# Fitting an antibody to a helical face of a DUF1904 protein

How does an antibody grip a surface where acids, lysines and hydrophobic side chains lie side by side? The helices of this DUF1904 domain-containing protein pose that problem: covering nonpolar surface is favorable, but taking water away from a charge is costly unless a partner replaces it.

Target: MPFIRFTGFNRETLEIFAPSLIEKIATIANIQKDTIKLELHKTEPLTQSPPSIEILIFPRDQQTFDSLSSLIYEILSKYGYTNVHIFFQLLSPLLYYKNGVSIDESIYFKKFNS

Starting antibody Fv: VH: EVQLQESGAELMKPGASVKISCKATGYTSTDNFMEWIKQRPGHSLEWIGEIDLQDGITYYNEKVKGKVTFTADASSNTAYMQLSSLTSEDSAVYYCAREHNGDTYWGQGTTLTVSS VL: DIELTQSPATLSVTPGDSVSLSCRASQSRSSLFHWYQQKSHESPRLLIKYINIRASGIPSRFSGSGSGTDFTLSINSVETEDFGVYFCQQDFPGQVTFGGGTKLDIK

Folding the sequences together gives this model.
């Protein structure tokens, strides 16, 4: 499910580390790699803005978010991105629709809480 | 099938230079960095640094700057570590390590002995 | 620099005992924290990655936990094949650090 939105990044650099990032995020979040959507958002900042990463994801425990953030920072720093702001926006499975049908909460609960 | 094969043991005199190799085979990993780790007898593991096998980007532990140089041959998937101005403190086992499918794999180690 | 302090330095146990190995970081800098096993005359073997995720092929009697500066490797019902030295590792850009090790002796 996660959407990962990059603002203030160079496309060429993103494409270099994206495969490694996807694999490691899938491991930490315990999800299939093909559910991860990476997006490059082009913006015109009106103020001085750090590069940022917005992660839309279903709820997880705090350790998962801490590990995801540490991982992303470790990878990005190798490519010169050391001042990056990362934040999570939590979505409800009941408010996430595919082909007009919401995600079954019992299926989500079983996958991530058993 | 994933293998990291290091070059053979070396016996060197103080002040010499040595080059240790590590060849990766069987990799389908998306992570191209090769790690180098030192272990002196009776001591813990010490991270030396890393090199990207494709574009040659390097990062060194600041404690070994000036002692160590990494190079790589992308066509043969081989990393090299050169140690200069050898002293007895450089006597150790040197490992290479690399991630494959989320797990870290290690070479067999190269024993370096520096004695007068 | 981050220092990792492992305790105890040596732990002698009888097979079947359950044990906990401690690793303390001098500061909380990264959650990228891993455990390795090294048997005599062998290369290190990854046991636990990212604090609590077992590496492929690692028995379920091994588990990891912790946060902040305090991390623990637990071995439930130690087997004779488990003796060796255990290292913790913290991964941070430009500063990958290993602990001093805990030797697990089986008696």
């Amino acid at each position: 499910m996660p959407f990962i939105r990059f603002t203030g990044f160079n496309r060429e650099t993103l494409e270099i580390f994206a495969p490694s990032l996807i694999e490691k995020i899938a491991t930490i979040a315990n999800i299939q790699k093909d559910t991860i959507k990476l997006e490059l958002h082009k913006t015109e900042p009106l103020t001085q803005s750090p590069p940022s990463i917005e992660i839309l994801i279903f709820p997880r425990d705090q350790q998962t978010f801490d590990s995801l953030s540490s991982l992303i920072y470790e990878i990005l720093s190798k490519y010169g991105y050391t001042n990056v702001h990362i934040f999570f926006q939590l979505l409800s499975p009941l408010l996430y629709y595919k082909n007009g049908v919401s995600i079954d909460e019992s299926i989500y609960f079983k996958k991530f809480n058993s | 099938e994933v293998q990291l094969q290091e070059s053979g043991a070396e016996l060197m005199k103080p002040g010499a230079s040595v080059k240790i190799s590590c060849k990766a085979t069987g990799y389908t990993s998306t992570d191209n960095f090769m790690e180098w780790i030192k272990q002196r007898p009776g001591h813990s593991l010490e991270w030396i640094g890393e090199i990207d096998l494709q574009d040659g980007i390097t990062y060194y532990n600041e404690k070994v700057k000036g002692k160590v140089t990494f190079t790589a041959d992308a066509s043969s998937n081989t990393a090299y570590m050169q140690l200069s101005s050898l002293t007895s403190e450089d006597s150790a086992v040197y490992y290479c390590a690399r991630e494959h499918n989320g797990d870290t794999y290690w070479g067999q180690g190269t024993t370096l002995t520096v004695s007068s | 620099d981050i220092e990792l302090t492992q305790s105890p330095a040596t732990l002698s146990v009888t097979p079947g005992d359950s044990v906990s190995l401690s690793c303390r970081a001098s500061q909380s800098r990264s959650s990228l924290f891993h455990w390795y096993q090294q048997k005599s005359h062998e290369s290190p073997r990854l046991l636990i990655k990212y604090i609590n995720i077992r590496a492929s092929g690692i028995p379920s009697r091994f588990s990891g936990s912790g946060s902040g500066t305090d991390f623990t490797l637990s071995i439930n019902s130690v087997e004779t094949e488990d003796f060796g030295v255990y290292f913790c590792q913290q991964d941070f850009p430009g500063q990958v650090t290993f602990g001093g090790g805990t030797k697990l002796d089986i008696k």

Residues are numbered sequentially along each chain, not by an antibody convention. Every structure and binding effect here comes from computation, not measurement.

At the start, heavy-chain Asp31 and Glu99 pair with target Lys24, and heavy-chain Glu50 with target Lys78. The light chain covers target Ile28 and a helix running from Gln63 to Ser77. Each step mutates the current lead, the best design so far, and is compared with it.

## Step 1: light-chain Tyr50→Leu

Light-chain Tyr50, in CDR-L2, rests against target Ile28. Can leucine, smaller but still hydrophobic, do that job?

Prediction: Predicted affinity decreases sharply, and the starting design stays. No reliable bound arrangement emerges, so we can only infer that the ring's breadth or reach matters.

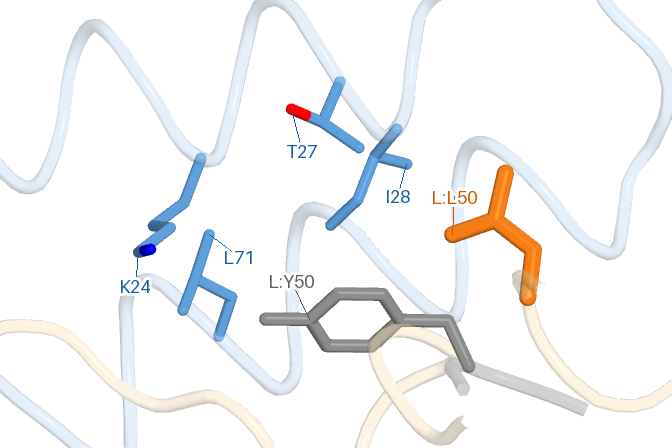
Light-chain Tyr50→Leu, with the old side chain gray, the new one orange, and target Lys24, Thr27, Ile28 and Leu71 blue. The close-ups each come from a single predicted structure, whose polar contacts are dashed; the text follows the consensus of the predictions, so the two can differ.

## Step 2: light-chain Phe92→Trp

In CDR-L3, light-chain Phe92 lies against target Tyr73. What does tryptophan's larger ring system do here?

Prediction: Predicted affinity is essentially unchanged, so phenylalanine remains. Tryptophan meets the same tyrosine, and its extra surface apparently finds no further partner.

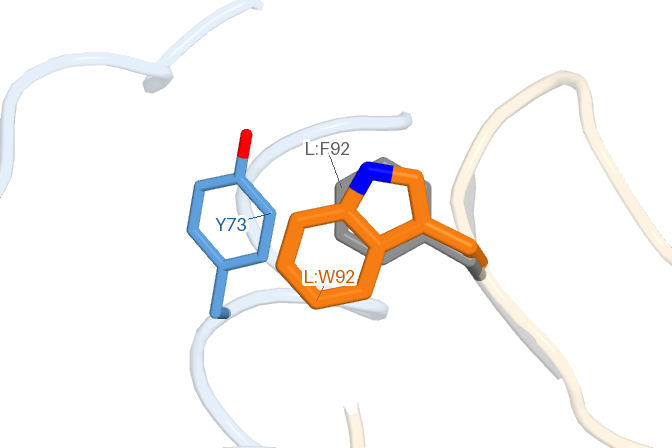
Light-chain Phe92→Trp beside target Tyr73.

## Step 3: heavy-chain Phe33→Trp/Asp52→Glu

Heavy-chain Phe33, in CDR-H1, leans on target Lys78, while Asp52, in CDR-H2, only grazes target Tyr79. What if both grow, to tryptophan and glutamate?

Prediction: Predicted affinity increases, and this variant becomes the current lead. Trp33 contacts both target Lys78 and Tyr79, hydrogen bonding to the latter, while Glu52 still just brushes Tyr79. Light-chain Ser31 also gains contact with target Ser67. The indole, a broad ring with an NH donor, plausibly helps, but neither mutation is tested alone.

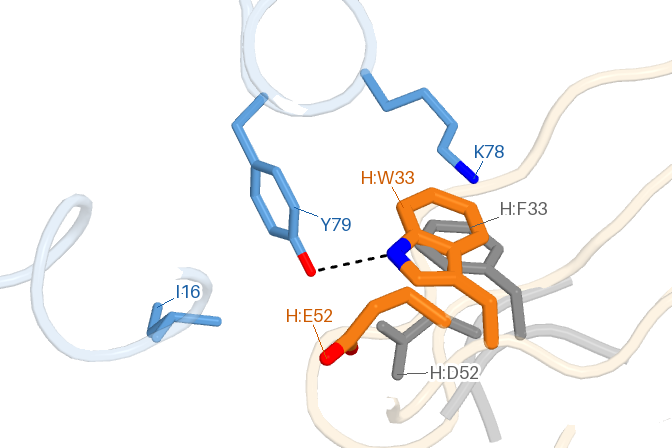
Heavy-chain Phe33→Trp/Asp52→Glu with target Ile16, Lys78 and Tyr79.

## Step 4: heavy-chain Asp31→Ser/Ile57→Asp

Heavy-chain Asp31, in CDR-H1, forms a salt bridge with target Lys24, and Ile57, in CDR-H2, sits against target Tyr79. What follows when they become serine and aspartate?

Prediction: The pair decreases predicted affinity and is dropped. Ser31 merely skims target Ser20, Asp57 has no lasting contact, and heavy-chain Trp33 loses its hydrogen bond to Tyr79. Lost charge pairing and lost packing may both contribute.

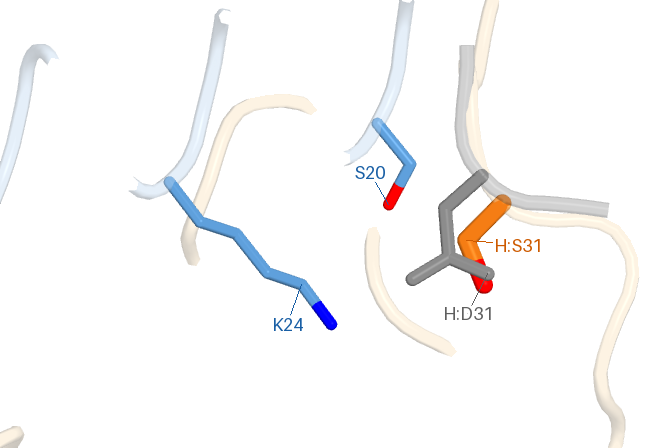
Heavy-chain Asp31→Ser near target Ser20 and Lys24.

## Step 5: heavy-chain Gly102→Thr

Heavy-chain Gly102, in CDR-H3, hydrogen bonds through its backbone to target Glu23. How does the loop respond to threonine?

Prediction: Predicted affinity increases, and Thr102 joins the current lead. It nestles against target Glu23 and Lys24 and hydrogen bonds to Thr27, while heavy-chain Asp31 gains a hydrogen bond to target Ser20. A small side chain with both methyl and hydroxyl probably fills space that glycine leaves empty.

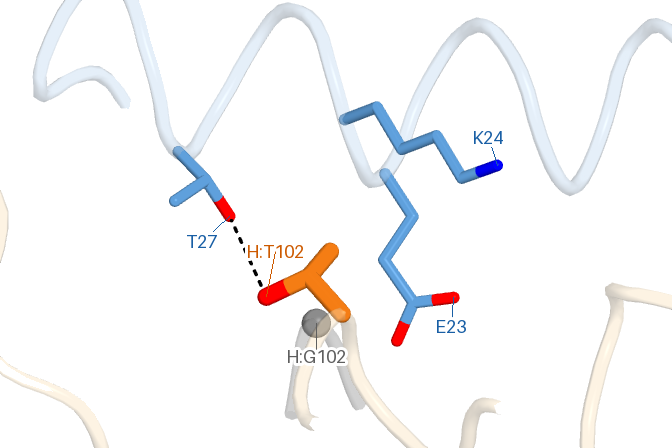
Heavy-chain Gly102→Thr with target Glu23, Lys24 and Thr27.

## Step 6: heavy-chain Glu50→Phe

Heavy-chain Glu50, in CDR-H2, pairs with target Lys78 but also lies near the like charge of target Glu74. Is an uncharged phenylalanine a good trade?

Prediction: A large decrease in predicted affinity leaves the current lead in place. The complex cannot be modelled with confidence. The salt bridge may outweigh the repulsion, or the ring may not fit.

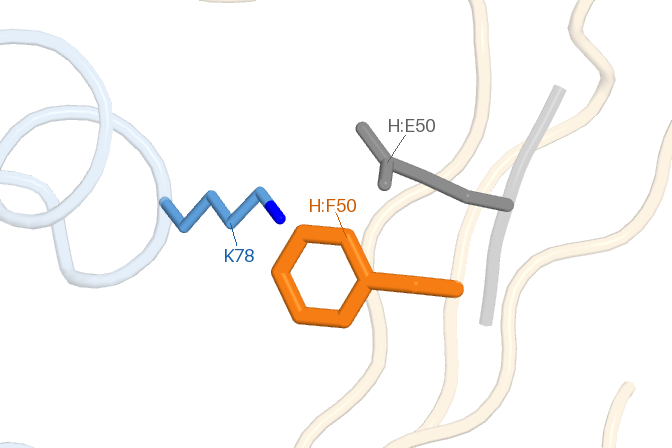
Heavy-chain Glu50→Phe beside target Lys78.

## Step 7: heavy-chain Trp33→Gln/Glu50→His

Heavy-chain Trp33 and Glu50 both engage target Lys78, and the tryptophan also holds Tyr79. Can glutamine and histidine, both able to hydrogen bond, stand in?

Prediction: Predicted affinity decreases steeply, and neither is kept. Without a trustworthy structure, the likely explanation is that the lysine loses its aromatic neighbor and its countercharge together.

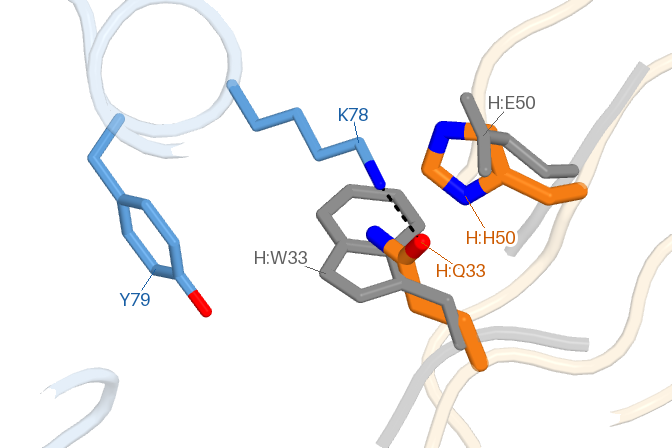
Heavy-chain Trp33→Gln/Glu50→His with target Lys78 and Tyr79.

## Step 8: heavy-chain Glu50→Gln / light-chain Tyr50→Gln

Heavy-chain Glu50 bridges to target Lys78, and light-chain Tyr50 covers target Ile28. What happens with a neutral glutamine at each?

Prediction: Predicted affinity decreases greatly, so the current lead stands. The antibody sits differently, with heavy-chain Gln50 hydrogen bonding to target Glu23 and light-chain Gln50 scarcely reaching target Thr27 and Ile28. The original residues may help set the orientation, though their shares cannot be separated.

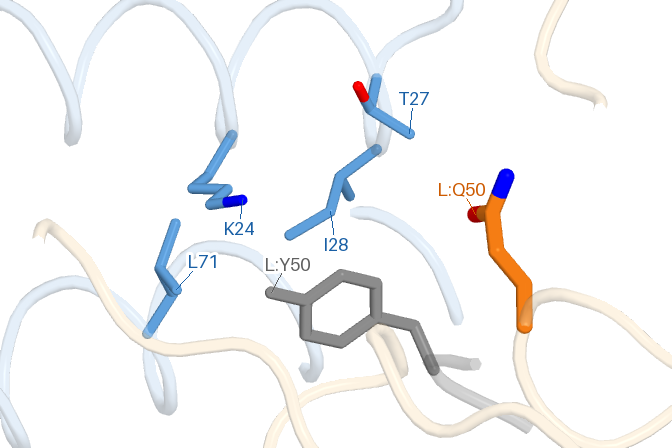
Light-chain Tyr50→Gln with target Lys24, Thr27, Ile28 and Leu71.

## Step 9: heavy-chain Asp31→Gln/Ile57→Asp

Heavy-chain Asp31 now engages target Ser20 as well as Lys24, and Ile57 still meets target Tyr79. How does the longer glutamine at 31 fare alongside aspartate at 57?

Prediction: The variant is set aside after a large decrease in predicted affinity, with no dependable binding geometry. As in step 4, removing the lysine's partner and putting charge at a packing position could each hurt.

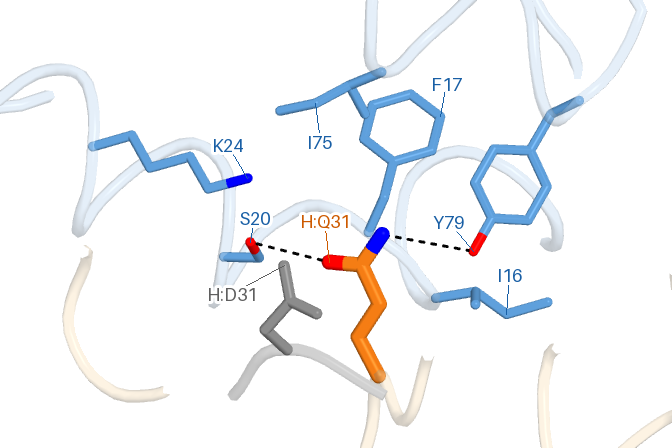
Heavy-chain Asp31→Gln amid target residues including Ile16, Ser20, Lys24 and Tyr79.

## Step 10: light-chain Ser31→Thr

Light-chain Ser31, in CDR-L1, touches target Asp66, and its backbone hydrogen bonds to target Ser70. Does threonine's extra methyl matter?

Prediction: Predicted affinity holds about steady, and serine stays. Thr31 hydrogen bonds to the target backbone at Asp66 and Ser67, and to the Ser67 and Ser70 side chains. These bonds may simply replace ones made with water.

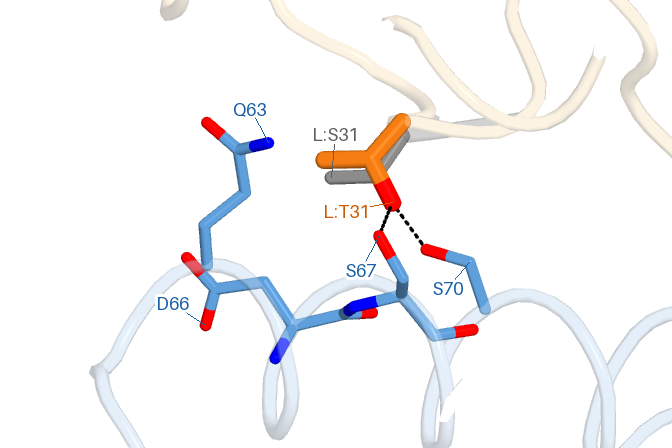
Light-chain Ser31→Thr with target Gln63, Asp66, Ser67 and Ser70.

## Step 11: light-chain Leu32→Ile

Next in CDR-L1, light-chain Leu32 lies across target Ser70, Leu71 and Glu74. What does isoleucine's different branching change?

Prediction: There is little change in predicted affinity, and leucine is retained. Ile32 reaches the same residues, suggesting that this patch accepts either aliphatic shape.

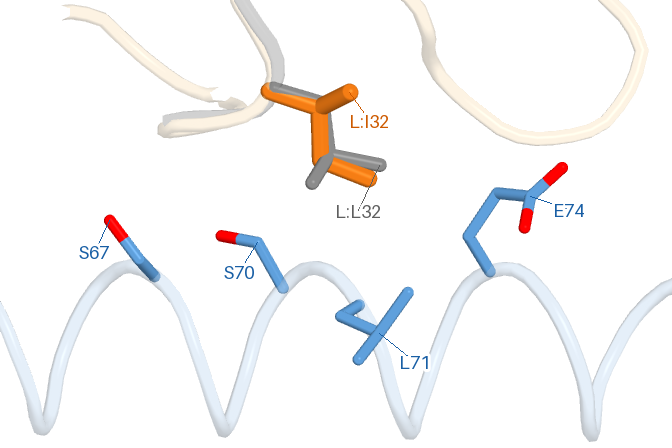
Light-chain Leu32→Ile against target Ser67, Ser70, Leu71 and Glu74.

## Step 12: heavy-chain Trp33→Phe/Leu53→Pro

Heavy-chain Trp33 spans target Lys78 and Tyr79, whereas Leu53, in CDR-H2, has no persistent target contact. What comes of restoring phenylalanine at 33 while placing proline at 53?

Prediction: Predicted affinity decreases sharply, and the pair is discarded. No convincing complex emerges. Phenylalanine lacks the indole's donor, yet the starting design accommodates it, so proline may add to the damage by distorting the loop.

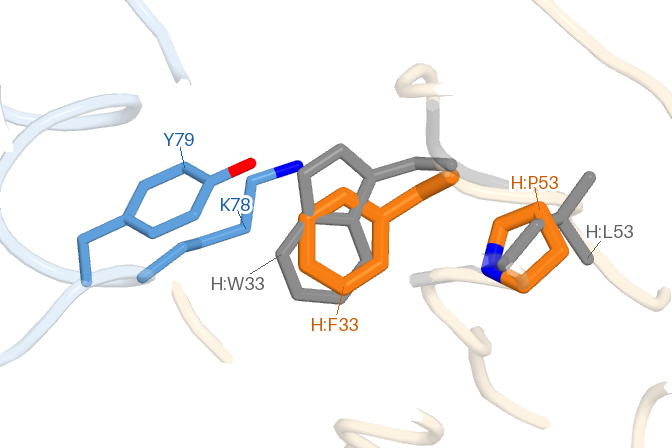
Heavy-chain Trp33→Phe/Leu53→Pro, overlaid on the earlier design's pose, with target Lys78 and Tyr79.

## Step 13: light-chain Ser30→Ile/Ile53→Tyr

Light-chain Ser30, in CDR-L1, grazes target Ser70, and Ile53, in CDR-L2, rests on target Thr27. What do the bulkier isoleucine and tyrosine bring?

Prediction: They greatly decrease predicted affinity and are not adopted. Ile30 finds no stable partner, while Tyr53 contacts target Ile28 and hydrogen bonds to its backbone. Light-chain Ser31 now bonds to target Ser70 by its side chain instead of its backbone, and heavy-chain Glu50 no longer sits near target Glu74. These contacts do not readily explain so large a loss.

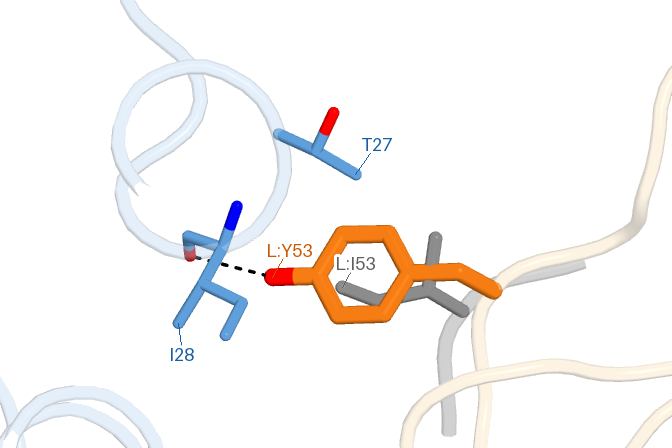
Light-chain Ile53→Tyr beside target Thr27 and Ile28.

## Step 14: heavy-chain Asp55→Val

Heavy-chain Asp55, in CDR-H2, makes only glancing contact with target Ile16. Does valine make a difference at such a margin?

Prediction: Predicted affinity increases, and Val55 enters the current lead. It too only brushes Ile16, but heavy-chain Glu52 gains a hydrogen bond to target Tyr79. The benefit may be indirect: removing a charge from an acidic loop could help it settle beside nonpolar surface.

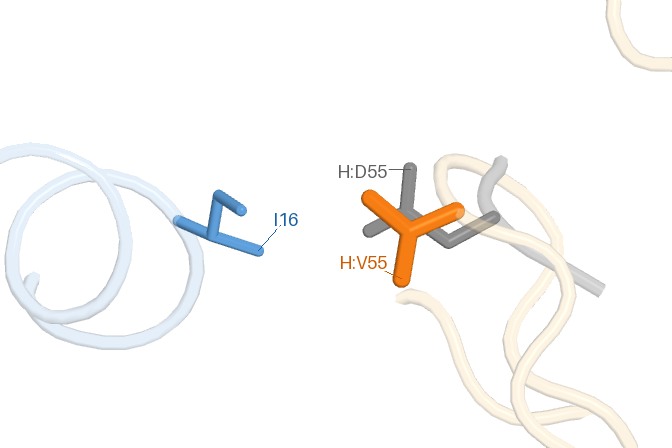
Heavy-chain Asp55→Val near target Ile16.

## Step 15: heavy-chain Glu52→Asp / light-chain Tyr50→Asp

Heavy-chain Glu52 touches and hydrogen bonds to target Tyr79, while light-chain Tyr50 covers target Ile28. Can aspartate serve in both places?

Prediction: The decrease in predicted affinity is large, and the current lead is unchanged. Heavy-chain Asp52 keeps the Tyr79 interactions, but light-chain Asp50 hardly reaches Ile28. Hydrogen bonds from heavy-chain Asp31 to target Ser20 and from light-chain Ser31 to target Ser70 disappear, although light-chain Ser30 gains one to Ser70. Given step 1, the lost ring is a likely contributor, but this pair does not isolate it.

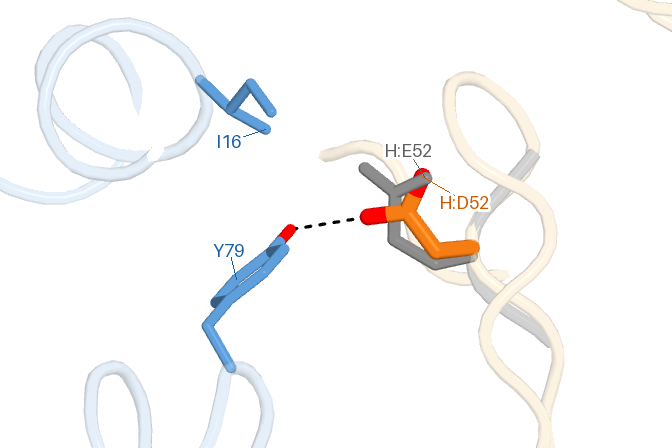
Heavy-chain Glu52→Asp with target Ile16 and Tyr79.

## What does this target want?

The best design overall carries heavy-chain Phe33→Trp/Asp52→Glu/Asp55→Val/Gly102→Thr and the original light chain. Its predicted affinity is far above the start's, and its interface is modelled with confidence.

Final design: VH: EVQLQESGAELMKPGASVKISCKATGYTSTDNWMEWIKQRPGHSLEWIGEIELQVGITYYNEKVKGKVTFTADASSNTAYMQLSSLTSEDSAVYYCAREHNTDTYWGQGTTLTVSS VL: DIELTQSPATLSVTPGDSVSLSCRASQSRSSLFHWYQQKSHESPRLLIKYINIRASGIPSRFSGSGSGTDFTLSINSVETEDFGVYFCQQDFPGQVTFGGGTKLDIK

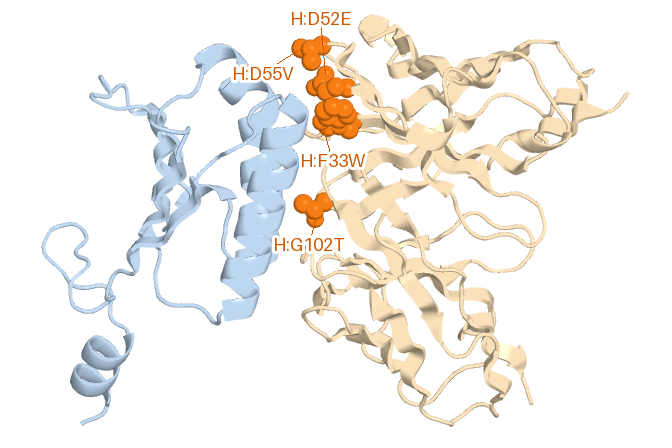
The final complex, with the target pale blue, the antibody pale orange and the mutated side chains as orange spheres.

The predictions favor acids facing the target's lysines: heavy-chain Asp31 and the unvaried Glu99 at Lys24, and heavy-chain Glu50 at Lys78, despite nearby target Glu74. Around target Tyr79 they favor packing combined with hydrogen bonding, supplied by heavy-chain Trp33, Glu52 and Ile57, although these are only tested in paired mutations. They also prefer valine to aspartate at heavy-chain 55, and threonine to glycine at heavy-chain 102. That threonine still lies against target Glu23 and Lys24 in the final model, though its bond to Thr27 does not persist.

On the light chain, the predictions favor aromatic Tyr50 over target Ile28, and accept serine or threonine at 31, leucine or isoleucine at 32, and phenylalanine or tryptophan at 92. They disfavor shrinking Tyr50 or neutralizing the lysines' partners and, on paired evidence only, aspartate at heavy-chain 57, proline at heavy-chain 53, and added bulk at light-chain 30 and 53.